User: The target is a DUF4174 domain-containing protein from Acetobacteraceae.

Target sequence: MALGLMTLMGATQSPSRLVIVVGQPNDPRVIQQHATLDQDAAALRERDVVVRGMTPEAAQHEWPDPGDKPEVIFEVLLIGKDGGVKLRRTTPVASSEITRLIDTMPMRQREMK

Starting antibody Fv, each chain numbered sequentially: VH: QVQLVQSGAEVKKPGASVKVSCKASGYFRKFDVINWVRQATGQGLEWMGGMSLQLDKAGYAQKFQGRVTMTTNTAISTAYMELSSLRSEDTAVYYCVRVFSFVPGSSPEDYLDPWGQGTLVTVSS VL: QSVLTQPPSASGTPGQRVTISCSGSSSKIGKYLFSWYQQLPGTAPKLLIYSNSSRPSGVPDRFSGSKSGTSASLAIGGLQSEDEADYYCAAEDLLNPFLWVFGGGTRLTVL

A model of the two together, with the target as the first chain:
């Protein structure tokens, strides 16, 4: 469980899952990915998923690619409630792939009980 | 281009409630988070809470838990903050803030201005 | 108490470069995205820097931001008299969309 930031400033909300669309705002892949996620917002909400865009520099700083020195222009990250990177893809990802992956996670299975 | 326009100044007595509105000139986007921040005269900025439209949930700073409610009416692009049991130390300018959103398809020239103009709430007998 | 510590004041003369620090507590918890705001007297704050180092359109390139660990820095090059204002850093939690913290602010005086 990701506890640290929930107690900063006294905020009480449960952690969320995060889909990060990395790239420039006018990149066609960024536009396509956001449109895909928007169409499936209800399924993502049910899984506590929020969506953010980030520049390549900011995303690489926060979640560096373990494979060393890649030049990232477009990327999709799924960050679990524990703060861990669950998916890292350099091409657009279908929402169903994201929801299927989330549904395999132990924490998600407990949520569904 | 997109502006947040807040309701006008209010004068309240201790123990009363105030509800401040914040209207966007465009639409709230699905992944927007609308924050409320206040500033007492001569003081710094104080975060009060935020409302995630995607999650349809609000999170509040501990200091305000139990006294504050944040809601939205997306049909009219309006966010609300209601603060109850007012005290004199609640006298402040209240701002609504759209945390800067990465807007798909935008150019750098079209980014959104994140702050409303502020609403002065004065609590006095 | 602010989680983000800024010096309460800073000063410089026209043409100089001034740096304003924003130090997170020694906690290594979470991942932050820093932003910076300028507040002129009697006005709402104005966005200067988002996503640690990005400038919105209309902000001069003499304003620059950077991040190192849990700390951020705003640099103002070619200081001008109109830069006299209060400057706030803010950090939003990338994993918790409800958590947004501000520094205490820095009053910049242009001598």
């Amino acid at each position: 469980m990701a506890l640290g930031l929930m107690t900063l400033m006294g905020a009480t909300q449960s952690p969320s899952r995060l889909v990060i669309v990395v790239g420039q705002p006018n990149d066609p892949r960024v536009i396509q990915q956001h449109a895909t996620l928007d169409q499936d917002a209800a399924a993502l909400r049910e899984r506590d998923v929020v969506v953010r865009g980030m520049t390549p520099e900011a995303a690489q700083h926060e979640w560096p690619d373990p494979g060393d020195k890649p030049e990232v222009i477009f990327e999709v990250l799924l960050i679990g409630k524990d703060g861990g990177v669950k998916l890292r893809r350099t091409t657009p990802v279908a929402s169903s792939e994201i929801t299927r992956l989330i549904d395999t996670m132990p924490m998600r299975q407990r949520e569904m009980k | 281009q997109v502006q947040l326009v807040q309701s006008g100044a209010e004068v309240k007595k201790p123990g009363a409630s105030v509800k401040v509105s914040c209207k966007a000139s465009g639409y709230f986007r699905k992944f927007d988070v609308i924050n409320w921040v206040r500033q007492a005269t001569g003081q710094g900025l104080e975060w009060m809470g935020g409302m995630s439209l995607q999650l349809d949930k609000a999170g509040y700073a501990q200091k305000f838990q139990g006294r504050v409610t944040m809601t939205t009416n997306t049909a009219i692009s309006t966010a609300y903050m209601e603060l109850s049991s007012l005290r004199s130390e609640d006298t402040a300018v209240y701002y609504c803030v759209r945390v800067f959103s990465f807007v798909p398809g935008s150019s750098p020239e079209d980014y959104l201005d994140p702050w409303g103009q502020g609403t002065l709430v004065t609590v006095s007998s | 108490q602010s989680v983000l510590t800024q010096p309460p004041s800073a000063s410089g003369t026209p043409g100089q470069r001034v740096t304003i620090s924003c130090s997170g507590s020694s906690s290594k918890i979470g991942k932050y995205l820093f932003s910076w705001y300028q507040q002129l007297p009697g006005t709402a704050p104005k966005l200067l820097i988002y996503s640690n180092s990005s400038r919105p359109s209309g902000v001069p390139d003499r304003f620059s931001g950077s991040k190192s660990g849990t700390s951020a820095s705003l640099a103002i090059g070619g200081l001008q008299s109109e830069d006299e204002a209060d400057y706030y850093c803010a950090a939003e939690d990338l994993l918790n969309p409800f958590l947004w913290v501000f520094g205490g602010g820095t009053r910049l005086t242009v001598l």

Expert: All structures and binding effects here are predictions from modelled interfaces, not measurements.

User: What does VH L55M+F102S do?

Expert: VH L55 rests against target D48 and V50, while VH F102 covers target P25, G53 and M54. The candidate is predicted to bind far worse than the starting design and has no reliable pose. Serine probably cannot replace the ring's broad nonpolar surface, though the methionine may contribute too.

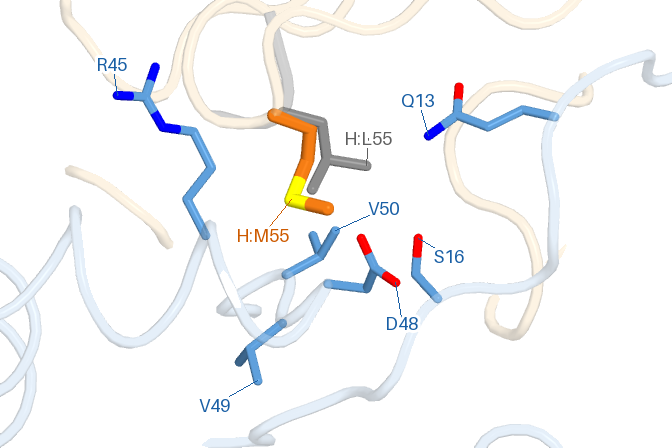
VH L55M near target D48 and V50, with the old side chain gray, the new one orange and target residues blue. Each close-up shows one of several predicted models, with close polar atoms joined by dashes; the text goes by what most predictions agree on, which may be fewer bonds.

User: What about VL L95T+L99Y?

Expert: VL L95 lies against target G83, and VL L99 against target L8 and M9. Predicted binding is much weaker, with no dependable placement. Both mutations add a hydroxyl and change the side chain's shape, which may disrupt nonpolar packing.

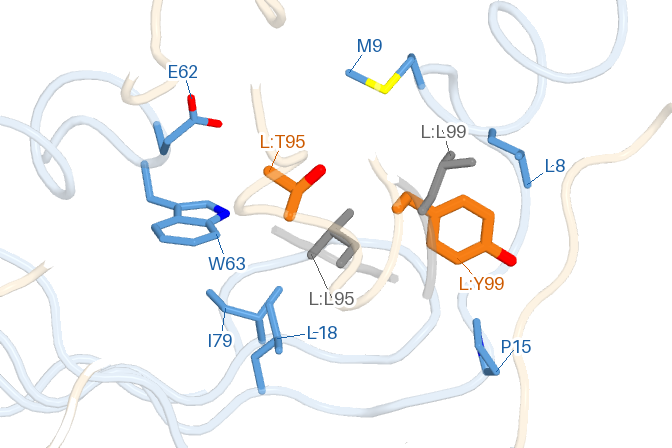
VL L95T+L99Y with target L8, M9, L18 and I79.

User: And VL S53K+L99A?

Expert: VL S53 hydrogen-bonds to target E57, and VL L99 again supplies the contact with L8 and M9. This scores far below the starting design. Lysine could in principle pair with E57, but no trustworthy pose emerges. Both candidates that replace VL L99 fare badly, suggesting that leucine fits here, although neither changes it alone.

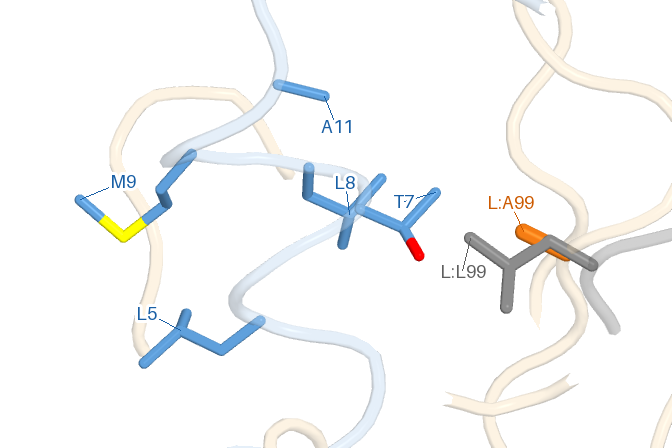
VL L99A beside target L5, L8 and M9.

User: How does VH D56V+K57N fare?

Expert: VH D56 only grazes target R45, and VH K57 brushes target Q13 and D48. The pair is predicted to be very damaging, leaving the pose uncertain. Such faint contacts explain little, but each lost charge sits near an opposite one on the target, so electrostatics may matter.

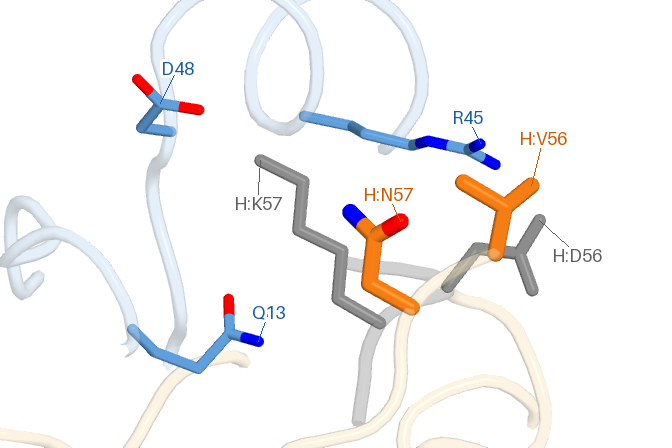
VH D56V+K57N, overlaid on the earlier pose, with target Q13, R45 and D48.

User: What happens with VH V103I plus VL D93I?

Expert: VH V103 has marginal contact with target P25, while the backbone of VL D93 hydrogen-bonds to target R52. The candidate is expected to be a much weaker binder, and its position is unresolved. A backbone bond needs no particular side chain, but branched isoleucine might distort the loop, and it removes a negative charge near R52.

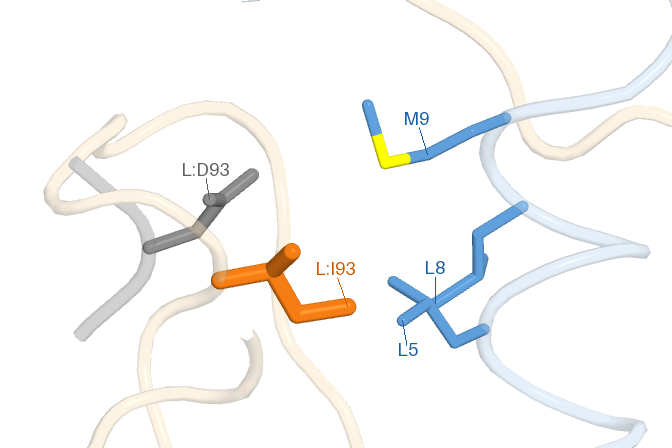
VL D93I with target L5, L8 and M9.

User: What about VH P104K+S106T?

Expert: VH P104 sits against H34 in a target helix, and VH S106 skims target P25. Predicted binding is far weaker, with no convincing pose. Losing proline could loosen CDR-H3, though this pair cannot separate the two effects.

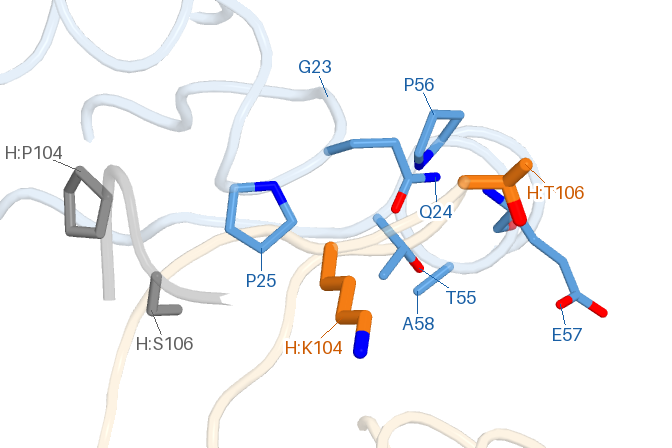
VH P104K+S106T, overlaid on the earlier pose, with target G23, Q24, P25 and T55.

User: And VH A58L plus VL F98L?

Expert: Both positions meet target Q13, VH A58 through a backbone hydrogen bond and VL F98 through packing. The candidate scores far below the starting design and cannot be placed reliably. Adding bulk on one side of Q13 while removing a ring on another may spoil the fit.

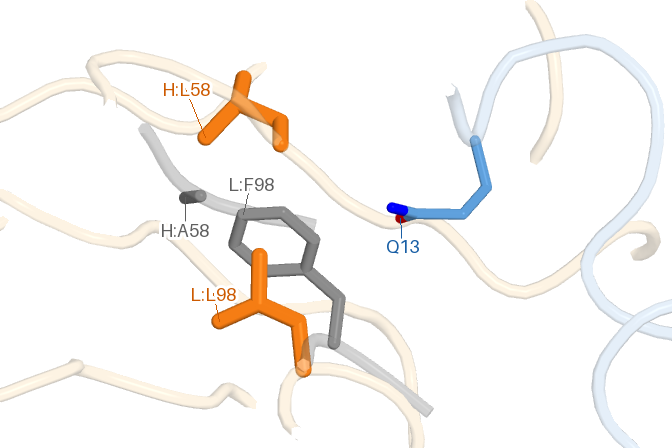
VH A58L and VL F98L around target Q13.

User: What does VH F102P+P104W do?

Expert: VH F102 spans target P25, G53 and M54, and VH P104 touches target H34. These mutations are predicted to be very damaging, and the pose is unclear. Moving the proline and the aromatic bulk probably reshapes CDR-H3. Neither candidate lacking VH F102 does well, consistent with a role for its ring.

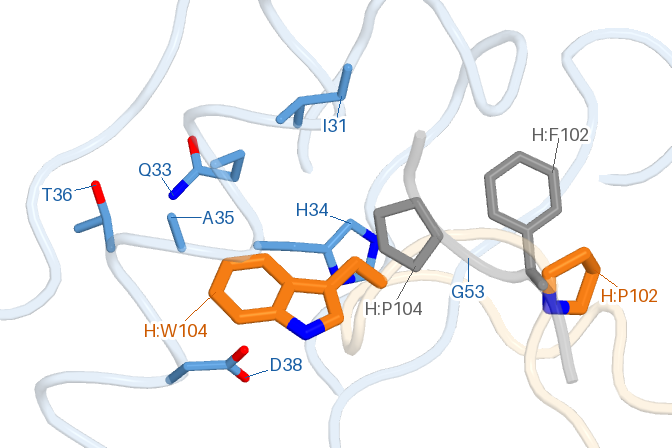
VH F102P+P104W, overlaid on the earlier pose, with target I31, H34, D38 and G53.

User: How about VH K30R plus VL L33A?

Expert: VH K30 lightly touches target D38 and A41, as VL L33 does target M54 and A58. The candidate is predicted to bind much worse, without a credible pose. Those slight contacts do not explain it, especially as arginine keeps the charge. The leucine might support its own loop.

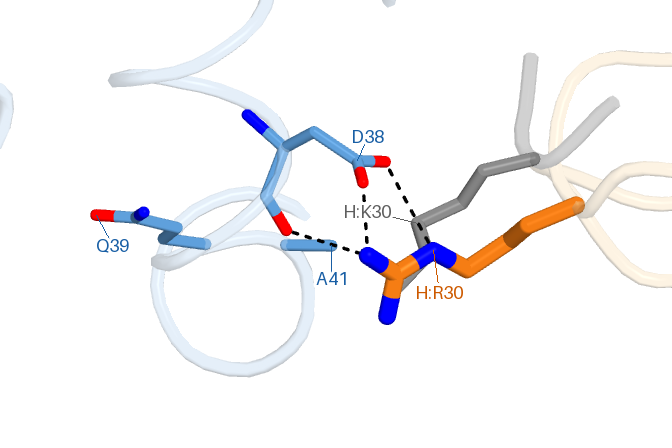
VH K30R near target D38, Q39 and A41.

User: What happens with VH G105S plus VL I29N?

Expert: VH G105 forms a backbone-to-backbone hydrogen bond with target P25, and VL I29 leans on target L5. Predicted binding is stronger, so this becomes the parent sequence.

VH S105 keeps the bond, while VL N29 has no lasting target contact. The pose shifts: VH P104 gains target V30, VL L33 settles on target M54, and VL L99 loses target M9. Serine may restrain the loop, or releasing L5 may allow better seating, but neither mutation can take the credit alone.

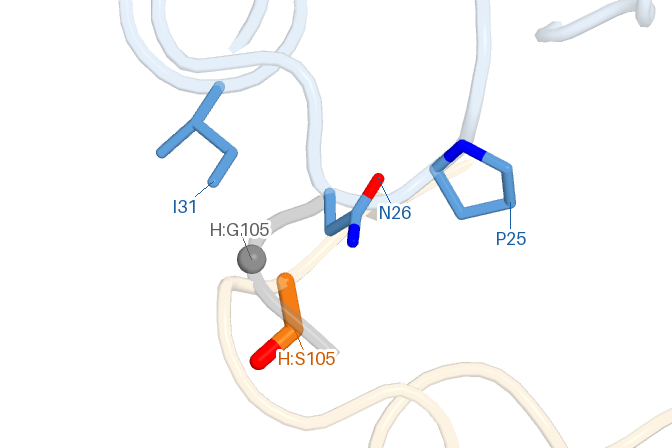
VH G105S beside target P25, N26 and I31.

User: From that parent sequence, what does VH F31Y+P104R do?

Expert: VH F31 now lies against target L37, D38 and V51, and VH P104 against target V30, I31 and H34. The candidate scores below the parent sequence and is not kept.

VH Y31 hydrogen-bonds to target D38 and VH R104 forms a salt bridge with it, but their packing on L37, V30 and I31 disappears. Hydrogen bonds from VH Q54 to target V49 and from VH S105 to target P25 also go, despite added packing on target V51 and M9. The new polar contacts probably fail to repay the lost fit, since charged groups must shed water to pair.

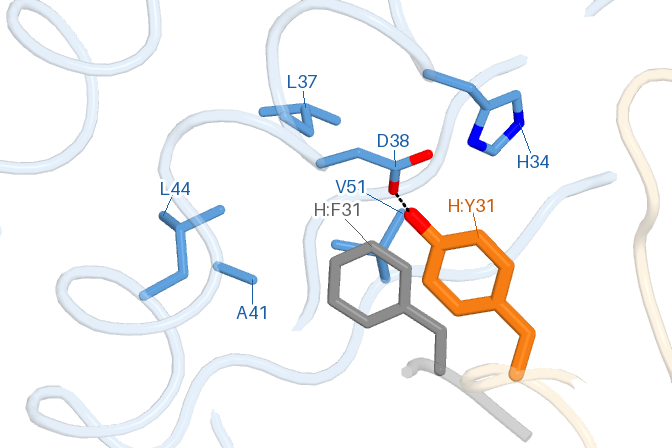
VH F31Y with target H34, L37, D38 and V51.

User: And VH S106T plus VL S51D?

Expert: VH S106 grazes target N26 and I31, and VL S51 rests on target T55. This candidate is expected to be a stronger binder and becomes the parent sequence.

VL D51 forms a salt bridge with target R52, hydrogen-bonds to the backbone and side chain of T55, and lies against T55 and A58. VH T106 makes no steady contact. Aspartate is the likelier contributor, since its carboxylate suits both an arginine and nearby hydrogen-bond donors, though it is never tried alone. VH S106T also appears in an earlier poor candidate, so its effect remains unclear.

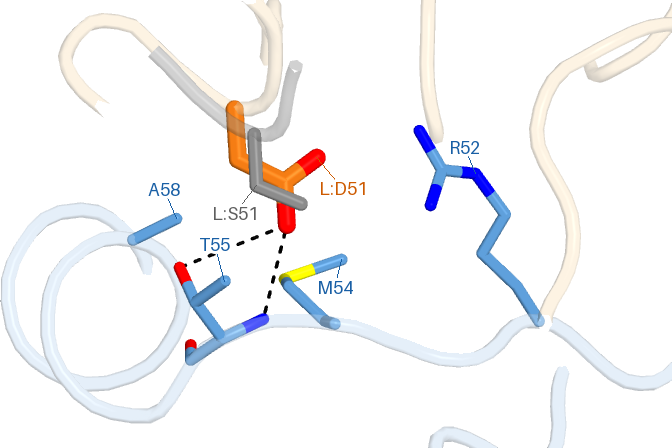
VL S51D with target R52, M54, T55 and A58.

User: What about VL Y32D+F98L?

Expert: VL Y32 just reaches target E62, and VL F98 lies on target Q13. The candidate is predicted to bind worse, so the parent sequence stays.

The pose shifts, VL L98 loses steady contact with the target, and VL D32 remains marginally in touch with E62. Like charges may repel there, and leucine may be too small to replace the ring. VL F98L now features in two poor candidates, always alongside another mutation.

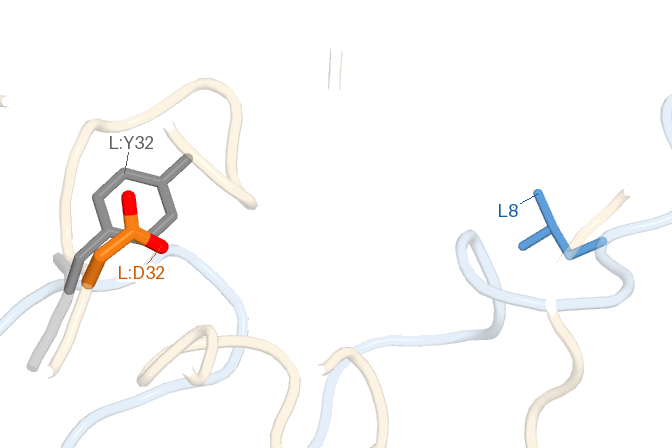
VL Y32D shown with target L8.

User: How does VL Y32W+L94F fare?

Expert: VL Y32 sits at the edge of target E62, while VL L94 nestles against target M54 and W63. This scores far below the parent sequence and is dropped.

VL F94 keeps both contacts and adds E62, while VL W32 still only brushes E62. The contacts do not explain the loss, although larger rings might strain the light-chain loops.

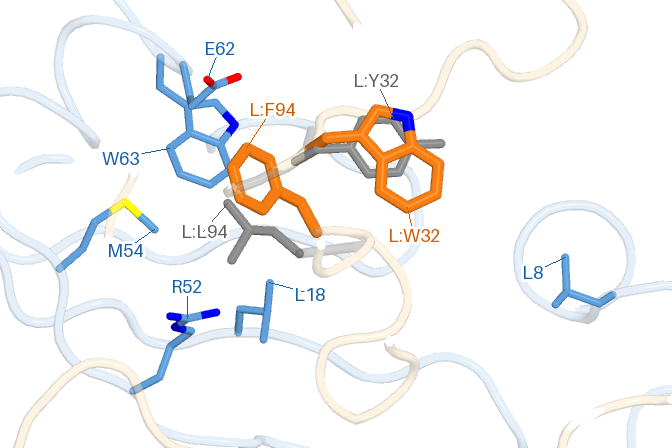
VL Y32W+L94F with target R52, M54, E62 and W63.

User: Which design comes out best overall?

Expert: It carries VH G105S+S106T and VL I29N+S51D. It is predicted to bind far better than the starting design, with moderate confidence in the modelled interface.

Its sequence: VH: QVQLVQSGAEVKKPGASVKVSCKASGYFRKFDVINWVRQATGQGLEWMGGMSLQLDKAGYAQKFQGRVTMTTNTAISTAYMELSSLRSEDTAVYYCVRVFSFVPSTSPEDYLDPWGQGTLVTVSS VL: QSVLTQPPSASGTPGQRVTISCSGSSSKNGKYLFSWYQQLPGTAPKLLIYDNSSRPSGVPDRFSGSKSGTSASLAIGGLQSEDEADYYCAAEDLLNPFLWVFGGGTRLTVL

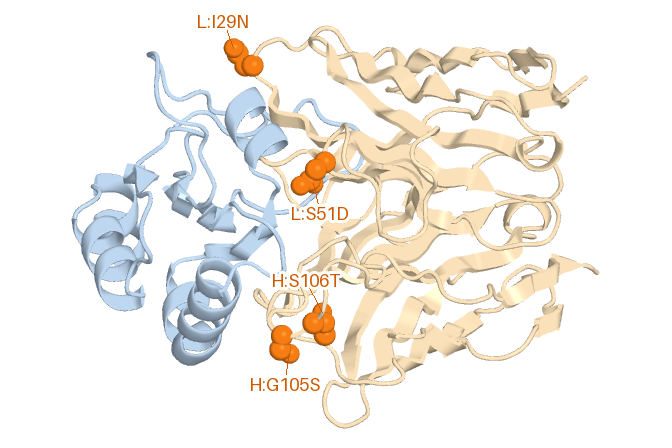
The whole final complex, with the target pale blue, the binder pale orange and the changed side chains as orange spheres.

User: What does this target want from a binder?

Expert: The predictions favor nonpolar packing along the target's V49 to M54 strand and neighboring helices. Phenylalanine suits VH 31, against L37 and V51, and VH 102, against P25, G53 and M54. Proline suits VH 104, against I31 and H34. Leucines at VH 55, VL 94 and VL 99 cover target V50, M54 with W63, and L8 respectively, while VL F98 meets target Q13.

The favored design also has well-placed polar groups. Acidic VL D51 and VL E92 pair with target R52, lysines at VL 31 and VL 67 engage target E62, and VH Q54 hydrogen-bonds to the backbone of target A41 and V49.

Because every candidate changes two residues, the cautions are tentative. The predictions favor avoiding replacement of the packing phenylalanines and leucines, long or bulky residues at VH 104, larger rings at VL 32 and VL 94 together, and trading close nonpolar fit for extra bonds to target D38.